# Reshaping a nanobody loop against an eL8/eL30-family protein

A proline on a β-strand, followed by a glycine and a second proline, is the landmark of this binding site. The target is a ribosomal protein eL8/eL30/eS12/Gadd45 domain-containing protein from Gemmatimonadota, possibly just one domain of it. All structures and binding changes here come from computation, and none from measurement.

Target: MGTTPAAASEPLLRLLGLGVRARTVVLGVEPVRTALKAGKIVCVIAAADLSPRANEKVVRLAQAKKIPVVPGPTAGELGERLGRPAIMVAGVLDRALARGLMQSARVEPRRED

Starting nanobody: QVQLVESGGGVVQTGDSLMLSCTVSGHTISGASLGWFRQTPRKQREFVAAIGSSGSSTIYGNSVKGRFTVSRDNAKNMVYLRMNSLKPEDTAVYFCAVNLRSRFPQVIQDFYDYWGQGTQVTVSS

Here is the predicted structure of the unmutated complex.
């Protein structure tokens, strides 16, 4: 029974799902690259198993434009949640959503734990 | 100061097994993700394997799938790479790296904050 990685990914995947429905998230290499060139992207979510091609076409472009790149779960996990076979990258158009996504992916060392 | 030290490298024959260890000091690896990369003199650094904070989230490079296994021991602050069925093509300097800011494993080296000095693995034909 495969359970543990899905639980760790759930907050990020839930927010992405909301963003897709609200049209504040674009999915896939070419749509994200186009939106990056148009200056519409606030942050990029990069799959854990990001391909070299997607890295070159999207992540490096985002870095050049000083757009944050947020590590995410695998392309398969992203695809399963968002209704596609696999998603290498997602682009976030809304600033508040981007903040939530960045927080959900961060490791926060528990000082009190 | 966070430091990573790889060990367990050496010279082995084709078909042998070898286990590399990575000791992390200066910070707990609990909650962090870690990766293994390798470098040959003529090639760019190549992704080998990565493991997420939970230990069950792993990713392997295509050239090592089915032969290599990454694992972690948070109590010892260590990460391991078990390498089975070694081939001459596996000859490289192997590096351990950690991303203290993300629980997700990553194949792209730019996401890793700290790196070890590397350990040589040489596989004779």
């Amino acid at each position: 029974m495969g359970t543990t990685p899905a639980a760790a990914s759930e907050p990020l995947l839930r927010l992405l799902g909301l963003g897709v429905r609200a049209r504040t998230v674009v999915l896939g290499v070419e749509p994200v690259r186009t939106a990056l060139k148009a200056g519409k992207i606030v942050c990029v979510i990069a799959a854990a198993d990001l391909s070299p091609r997607a890295n070159e076409k999207v992540v490096r472009l985002a870095q050049a434009k000083k757009i944050p790149v947020v590590p995410g779960p695998t392309a398969g996990e992203l695809g399963e949640r968002l209704g596609r076979p696999a998603i290498m990258v997602a682009g976030v158009l809304d600033r508040a959503l981007a903040r939530g996504l960045m927080q959900s992916a961060r490791v926060e060392p528990r000082r009190e734990d | 100061q966070v430091q990573l030290v790889e060990s367990g490298g050496g010279v082995v024959q084709t078909g042998d097994s070898l286990m590399l260890s990575c000791t992390v000091s200066g910070h707990t690896i609990s909650g962090a993700s870690l990766g293994w990369f390798r470098q040959t003199p003529r090639k760019q650094r190549e992704f080998v394997a990565a493991i997420g904070s939970s230990g069950s989230s792993t990713i392997y490079g295509n050239s090592v799938k089915g032969r290599f296994t990454v694992s972690r021991d948070n109590a010892k602050n260590m990460v391991y790479l078990r390498m089975n069925s070694l081939k001459p093509e596996d000859t490289a300097v192997y590096f351990c790296a950690v991303n203290l800011r993300s629980r997700f494993p990553q194949v792209i080296q730019d996401f890793y904050d700290y790196w070890g000095q590397g350990t040589q693995v040489t596989v004779s034909s």

Residues are numbered sequentially along each chain, without an antibody numbering scheme. Every swap lies in the binder's CDR3 loop, and each mutant is compared with the working design, the best one so far.

## R103H

Q: Binder R103 only grazes target A8 and the stretch from A105 to E108. What does histidine do here?

A: The swap is predicted to be tolerated, and arginine stays. Histidine brushes target S104 and R106, so one loose contact seems to replace another.

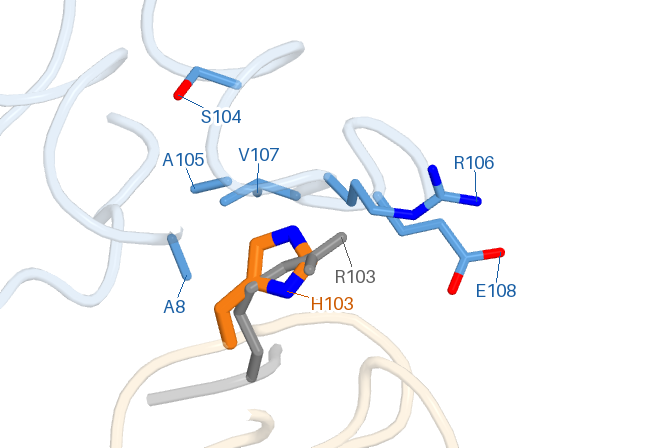
R103H beside target A8 and S104 to E108, with the old side chain gray, the new one orange and target residues blue. Each close-up shows one of several predicted models, with close polar atoms joined by dashes; the text counts only contacts that most of the models share.

## F104P

Q: Binder F104 rests against target S9, L12, G72, P73 and A105. How does proline compare?

A: It is predicted to be severely damaging, and the mutant has no reliable docked position. Proline removes a broad aromatic surface and constrains the backbone, and either could be responsible.

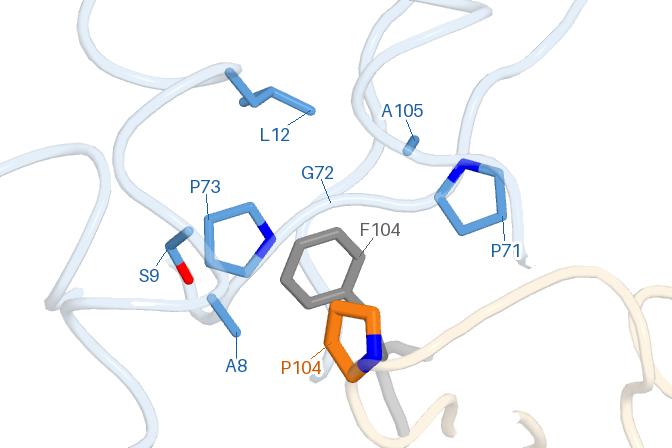
F104P laid onto the earlier design's pose, near target S9, L12 and P71 to P73.

## I108V

Q: Binder I108 leans on target L50 and N55. What happens with the smaller valine?

A: The mutant ranks about level, so isoleucine is retained. Valine reaches both partners, suggesting that the extra carbon adds little.

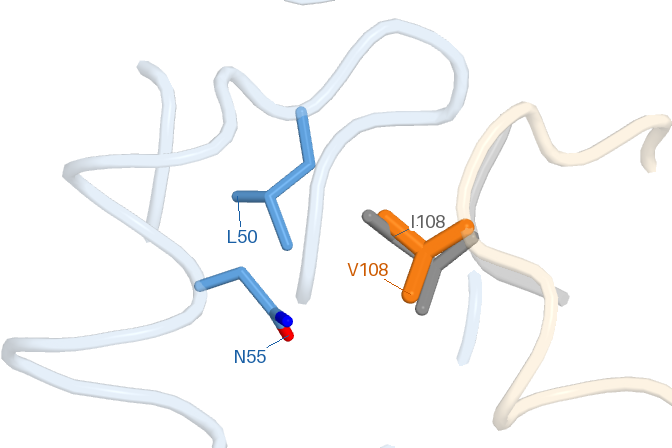
I108V with target L50 and N55.

## S102V

Q: Binder S102 sits against target P71. How does valine fare there?

A: It is inferior by the score. The P71 contact persists, so the contacts offer no explanation. Branching next to the backbone may suit this part of the loop poorly.

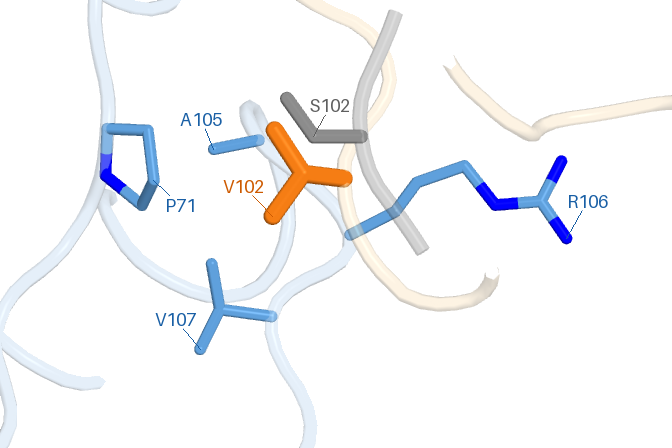
S102V near target P71 and A105 to V107.

## R103K

Q: Binder R103 lies loosely along target A8 and A105 to E108. What follows from changing it to lysine?

A: Lysine is predicted to boost binding, and this mutant becomes the working design. K103 hydrogen-bonds to the backbone of target A8 and S104. The charge is unchanged, so the gain probably comes from placing a compact amino group near backbone oxygens.

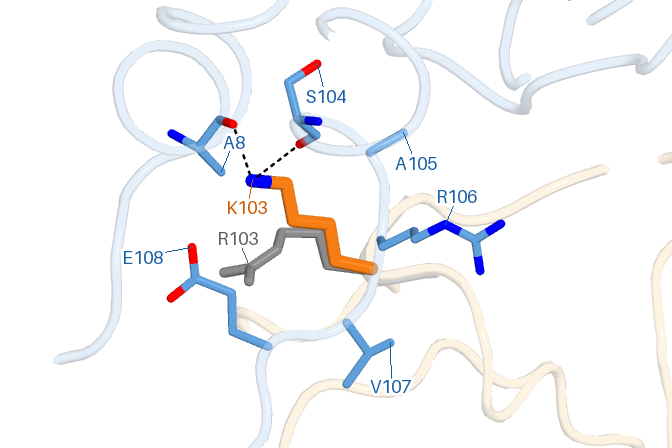
R103K among target A8 and S104 to E108.

## I108L

Q: Binder I108 touches target L50 and N55. Does its isomer leucine behave differently?

A: Yes, the mutant ranks lower, although it touches the same residues. Isoleucine and valine both branch at the β-carbon while leucine branches farther out, so shape may matter more than size.

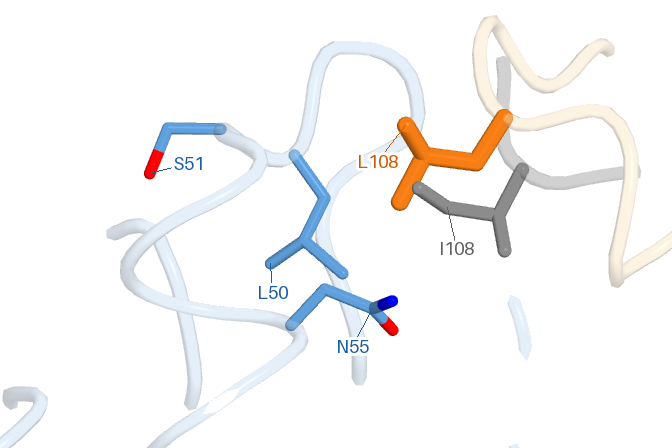
I108L next to target L50, S51 and N55.

## P105Y

Q: Binder P105 makes only glancing contact with target A48 and G72. What is the effect of tyrosine?

A: The swap is predicted to diminish binding. Tyrosine settles against target A48, but binder I59 loses that residue and binder S102 loses target P71. Binder R101 also ends up near the like-charged target R106. Proline may have been holding the loop in shape.

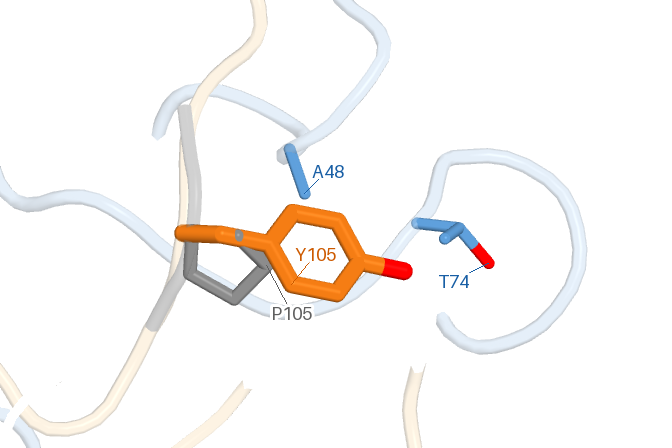
P105Y with target A48 and T74.

## K103S

Q: Binder K103 hydrogen-bonds to the backbone of target A8 and S104. What changes with serine?

A: The mutant ranks far lower. Serine merely skims target A105, and added contact between binder V107 and target A48 does not compensate. It is probably too short to span the gap, though lost hydrogen bonds cannot be the whole story, since arginine and histidine also make only light contact.

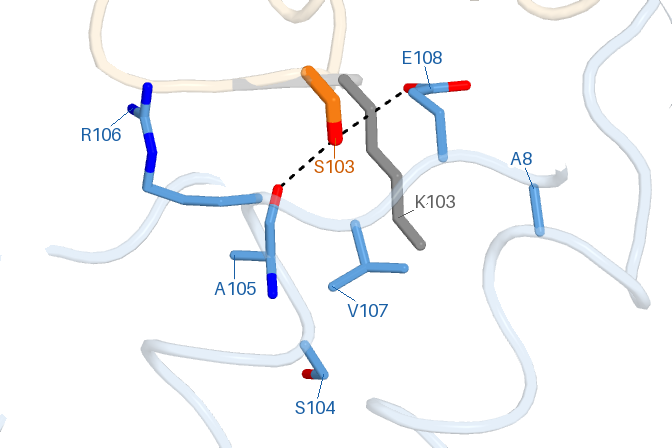
K103S alongside target A8 and S104 to E108.

## D110L

Q: Binder D110 forms a salt bridge with target R60. How does leucine do in its place?

A: It is predicted to be damaging. Leucine lies against target Q63, and binder Q106 gains a hydrogen bond to the backbone of target G72. Losing the charge pair apparently outweighs both.

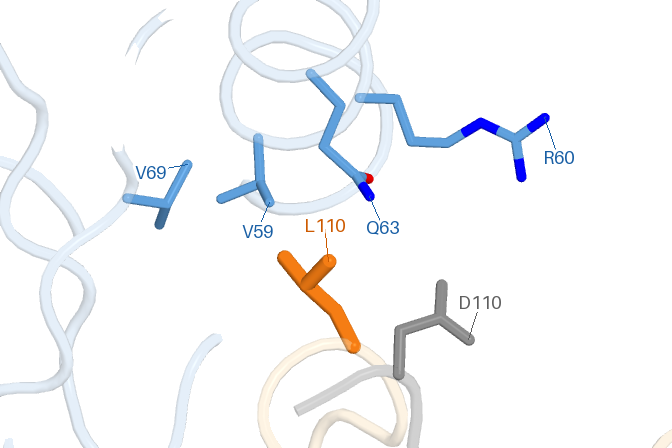
D110L near target V59, R60, Q63 and V69.

## F111E

Q: Binder F111 covers target A46, V69 and P71. What does glutamate make of that surface?

A: By the score it is far inferior, and no convincing complex emerges. These target side chains are nonpolar, so a carboxylate would likely shed water without finding a compensating partner.

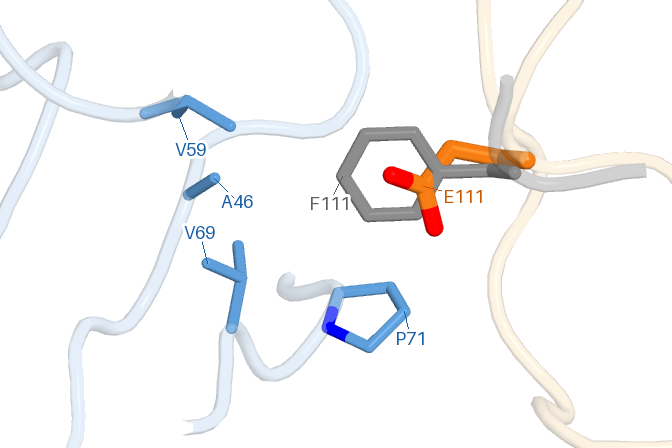
F111E with target A46, V59, V69 and P71.

## Q106F

Q: In the working design, binder Q106 rests on target A48. What does phenylalanine do there?

A: It is predicted to be highly advantageous and joins K103 in the working design. The ring spreads over target A46, A47, A48, L50 and P71, plausibly burying a nonpolar patch that glutamine leaves underused. The gain comes even though binder S102 leaves target P71, binder I108 leaves target L50, and binder D110 loses its salt bridge.

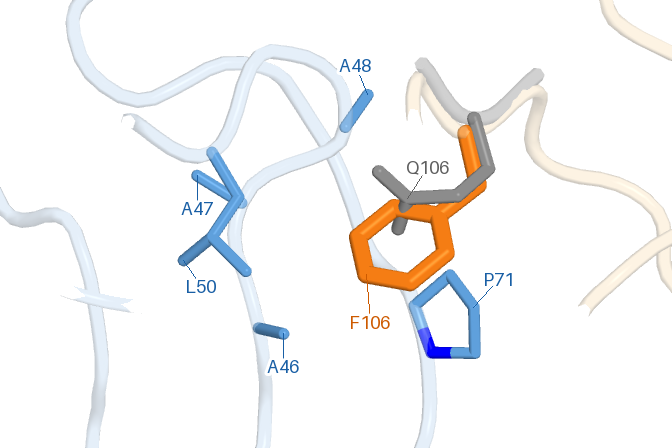
Q106F beside target A46 to A48, L50 and P71.

## F104M

Q: Binder F104 now contacts target S9, L12, P71 to P73 and A105. How does methionine compare?

A: Predicted binding is sharply diminished. Methionine keeps only target G72, and binder K103 loses its hold on target S104 and A105, although binder I108 regains target L50. A flexible chain seems unable to replace the flat ring, which may also steady its neighbor.

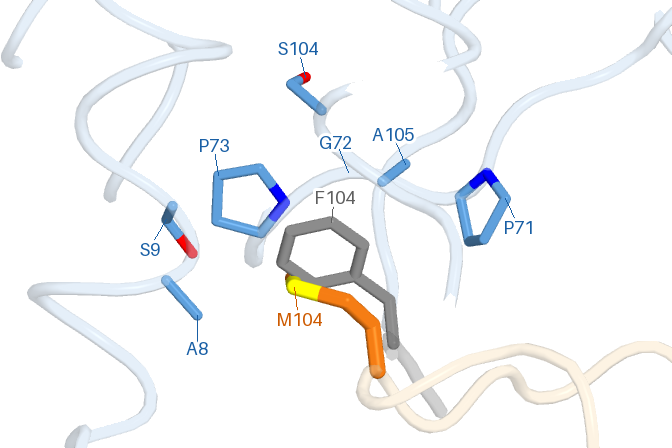
F104M near target A8, S9, P71 to P73, S104 and A105.

## P105W

Q: Binder P105 lightly brushes target A48, P71 and G72. What happens with tryptophan?

A: The mutant ranks much lower and cannot be placed on the target with confidence. As with tyrosine, added bulk or lost backbone rigidity could be the cause.

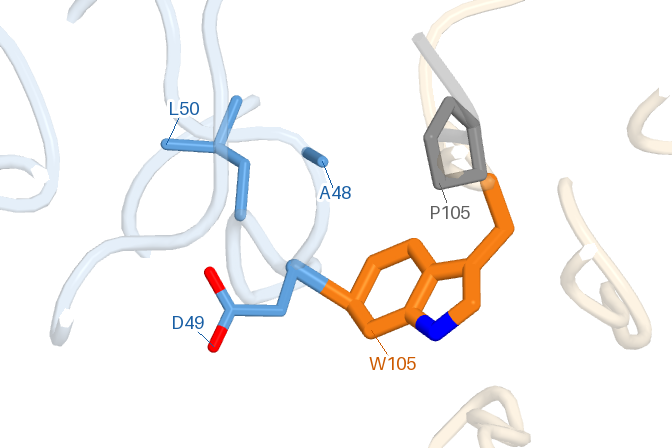
P105W with target A48, D49 and L50.

## F104W

Q: Binder F104 lies between target S9 and L12 on one hand and P71 to P73 and A105 on the other. What does a larger ring do?

A: Tryptophan is predicted to be very damaging. It keeps most of these partners and adds target A8, while binder I108 regains target L50, but it misses target L12. The larger ring may not seat as deeply.

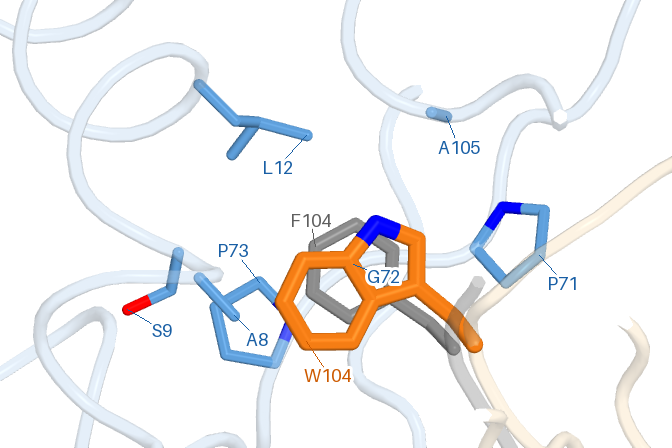
F104W among target A8, S9, L12, P71 to P73 and A105.

## F106V

Q: Binder F106 spans target A46 to A48, L50 and P71. How does valine fare?

A: It is inferior by the score. Valine reaches only target A48 and P71, probably covering too little of the patch. The contacts that binder S102, I108 and D110 gave up with Q106F return. However, binder R101 loses a backbone hydrogen bond to target V107, and the binder's own V107 slips off target L50.

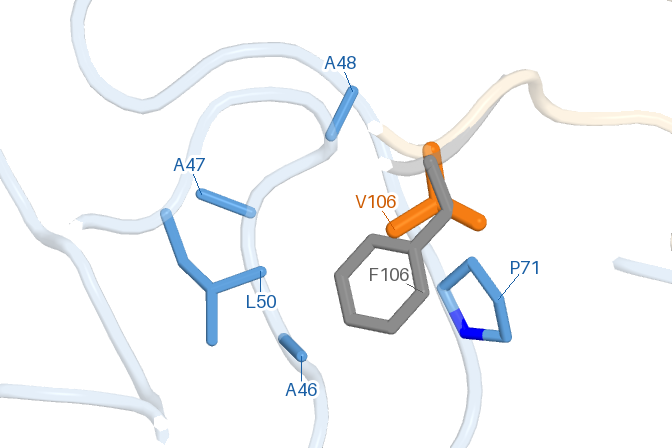
F106V beside target A46 to A48, L50 and P71.

## F106Y

Q: The ring of binder F106 meets target A46 to A48, L50 and P71. What does adding a hydroxyl change?

A: Tyrosine is predicted to be tolerated, and phenylalanine remains. The ring keeps all these partners except target A47, while binder I108 loses target N55. The shared aromatic ring appears to be what counts.

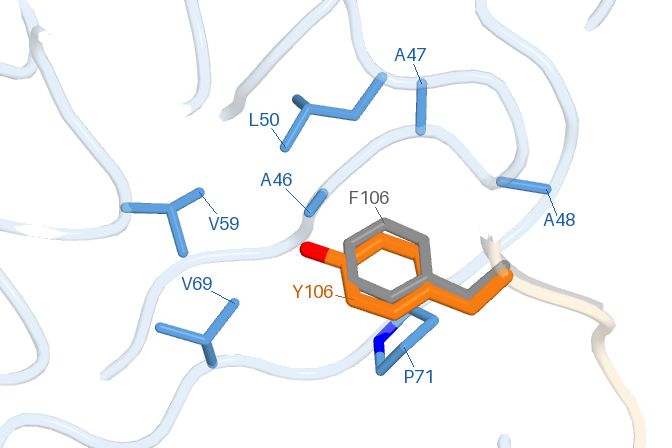
F106Y near target A46 to A48, L50, V59, V69 and P71.

## S102Y

Q: Binder S102 now just skims target A105 and V107. What comes of tyrosine here?

A: The ranking hardly moves, so serine stays. Tyrosine contacts target V70, P71, A105 and R106, showing that a wider footprint need not improve predicted binding. Bulk alone is therefore an unlikely explanation for valine's earlier result.

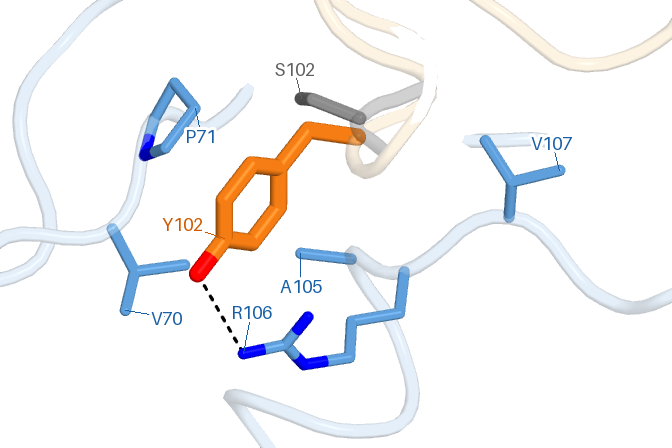
S102Y with target V70, P71 and A105 to V107.

## The final design: R103K+Q106F

The best design overall carries R103K+Q106F. It ranks far higher than the start, and its interface is predicted with confidence.

Final nanobody: QVQLVESGGGVVQTGDSLMLSCTVSGHTISGASLGWFRQTPRKQREFVAAIGSSGSSTIYGNSVKGRFTVSRDNAKNMVYLRMNSLKPEDTAVYFCAVNLRSKFPFVIQDFYDYWGQGTQVTVSS

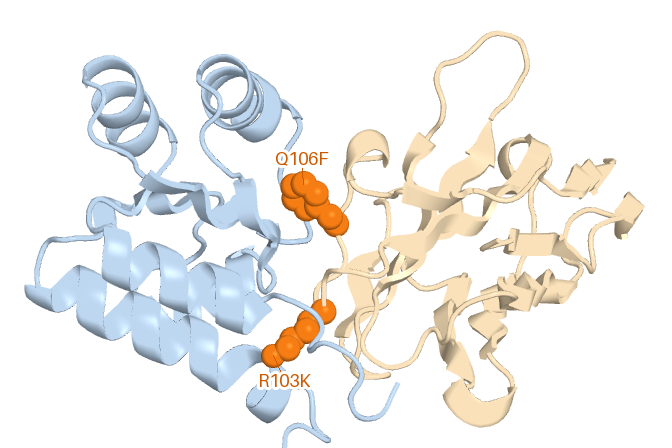
The final complex, with the target pale blue, the binder pale orange and the side chains that differ from the start as orange spheres.

## What this target wants

The predictions favor aromatic rings on the nonpolar surfaces around target P71. Binder position 104 calls for phenylalanine, reaching toward target L12 and P73. Position 106 takes phenylalanine or tyrosine over target A46, A48 and L50, and F111 adds another ring against target P71.

Around these rings, the predictions favor lysine at binder position 103 for hydrogen bonding to the target backbone, proline at 105, and isoleucine or valine at 108. Aspartate beats leucine at 110, though its salt bridge is absent from the final model. Backbone hydrogen bonds join binder R101 to target V107 and binder V107 to target A48. Binder S56 and I59 in CDR2 also touch the target, but none of these four positions is varied here.

The binder swaps to avoid, by these predictions, are proline, methionine or tryptophan at 104, large aromatics at 105, glutamate at 111, serine at 103, valine at 102 or 106, and leucine at 108.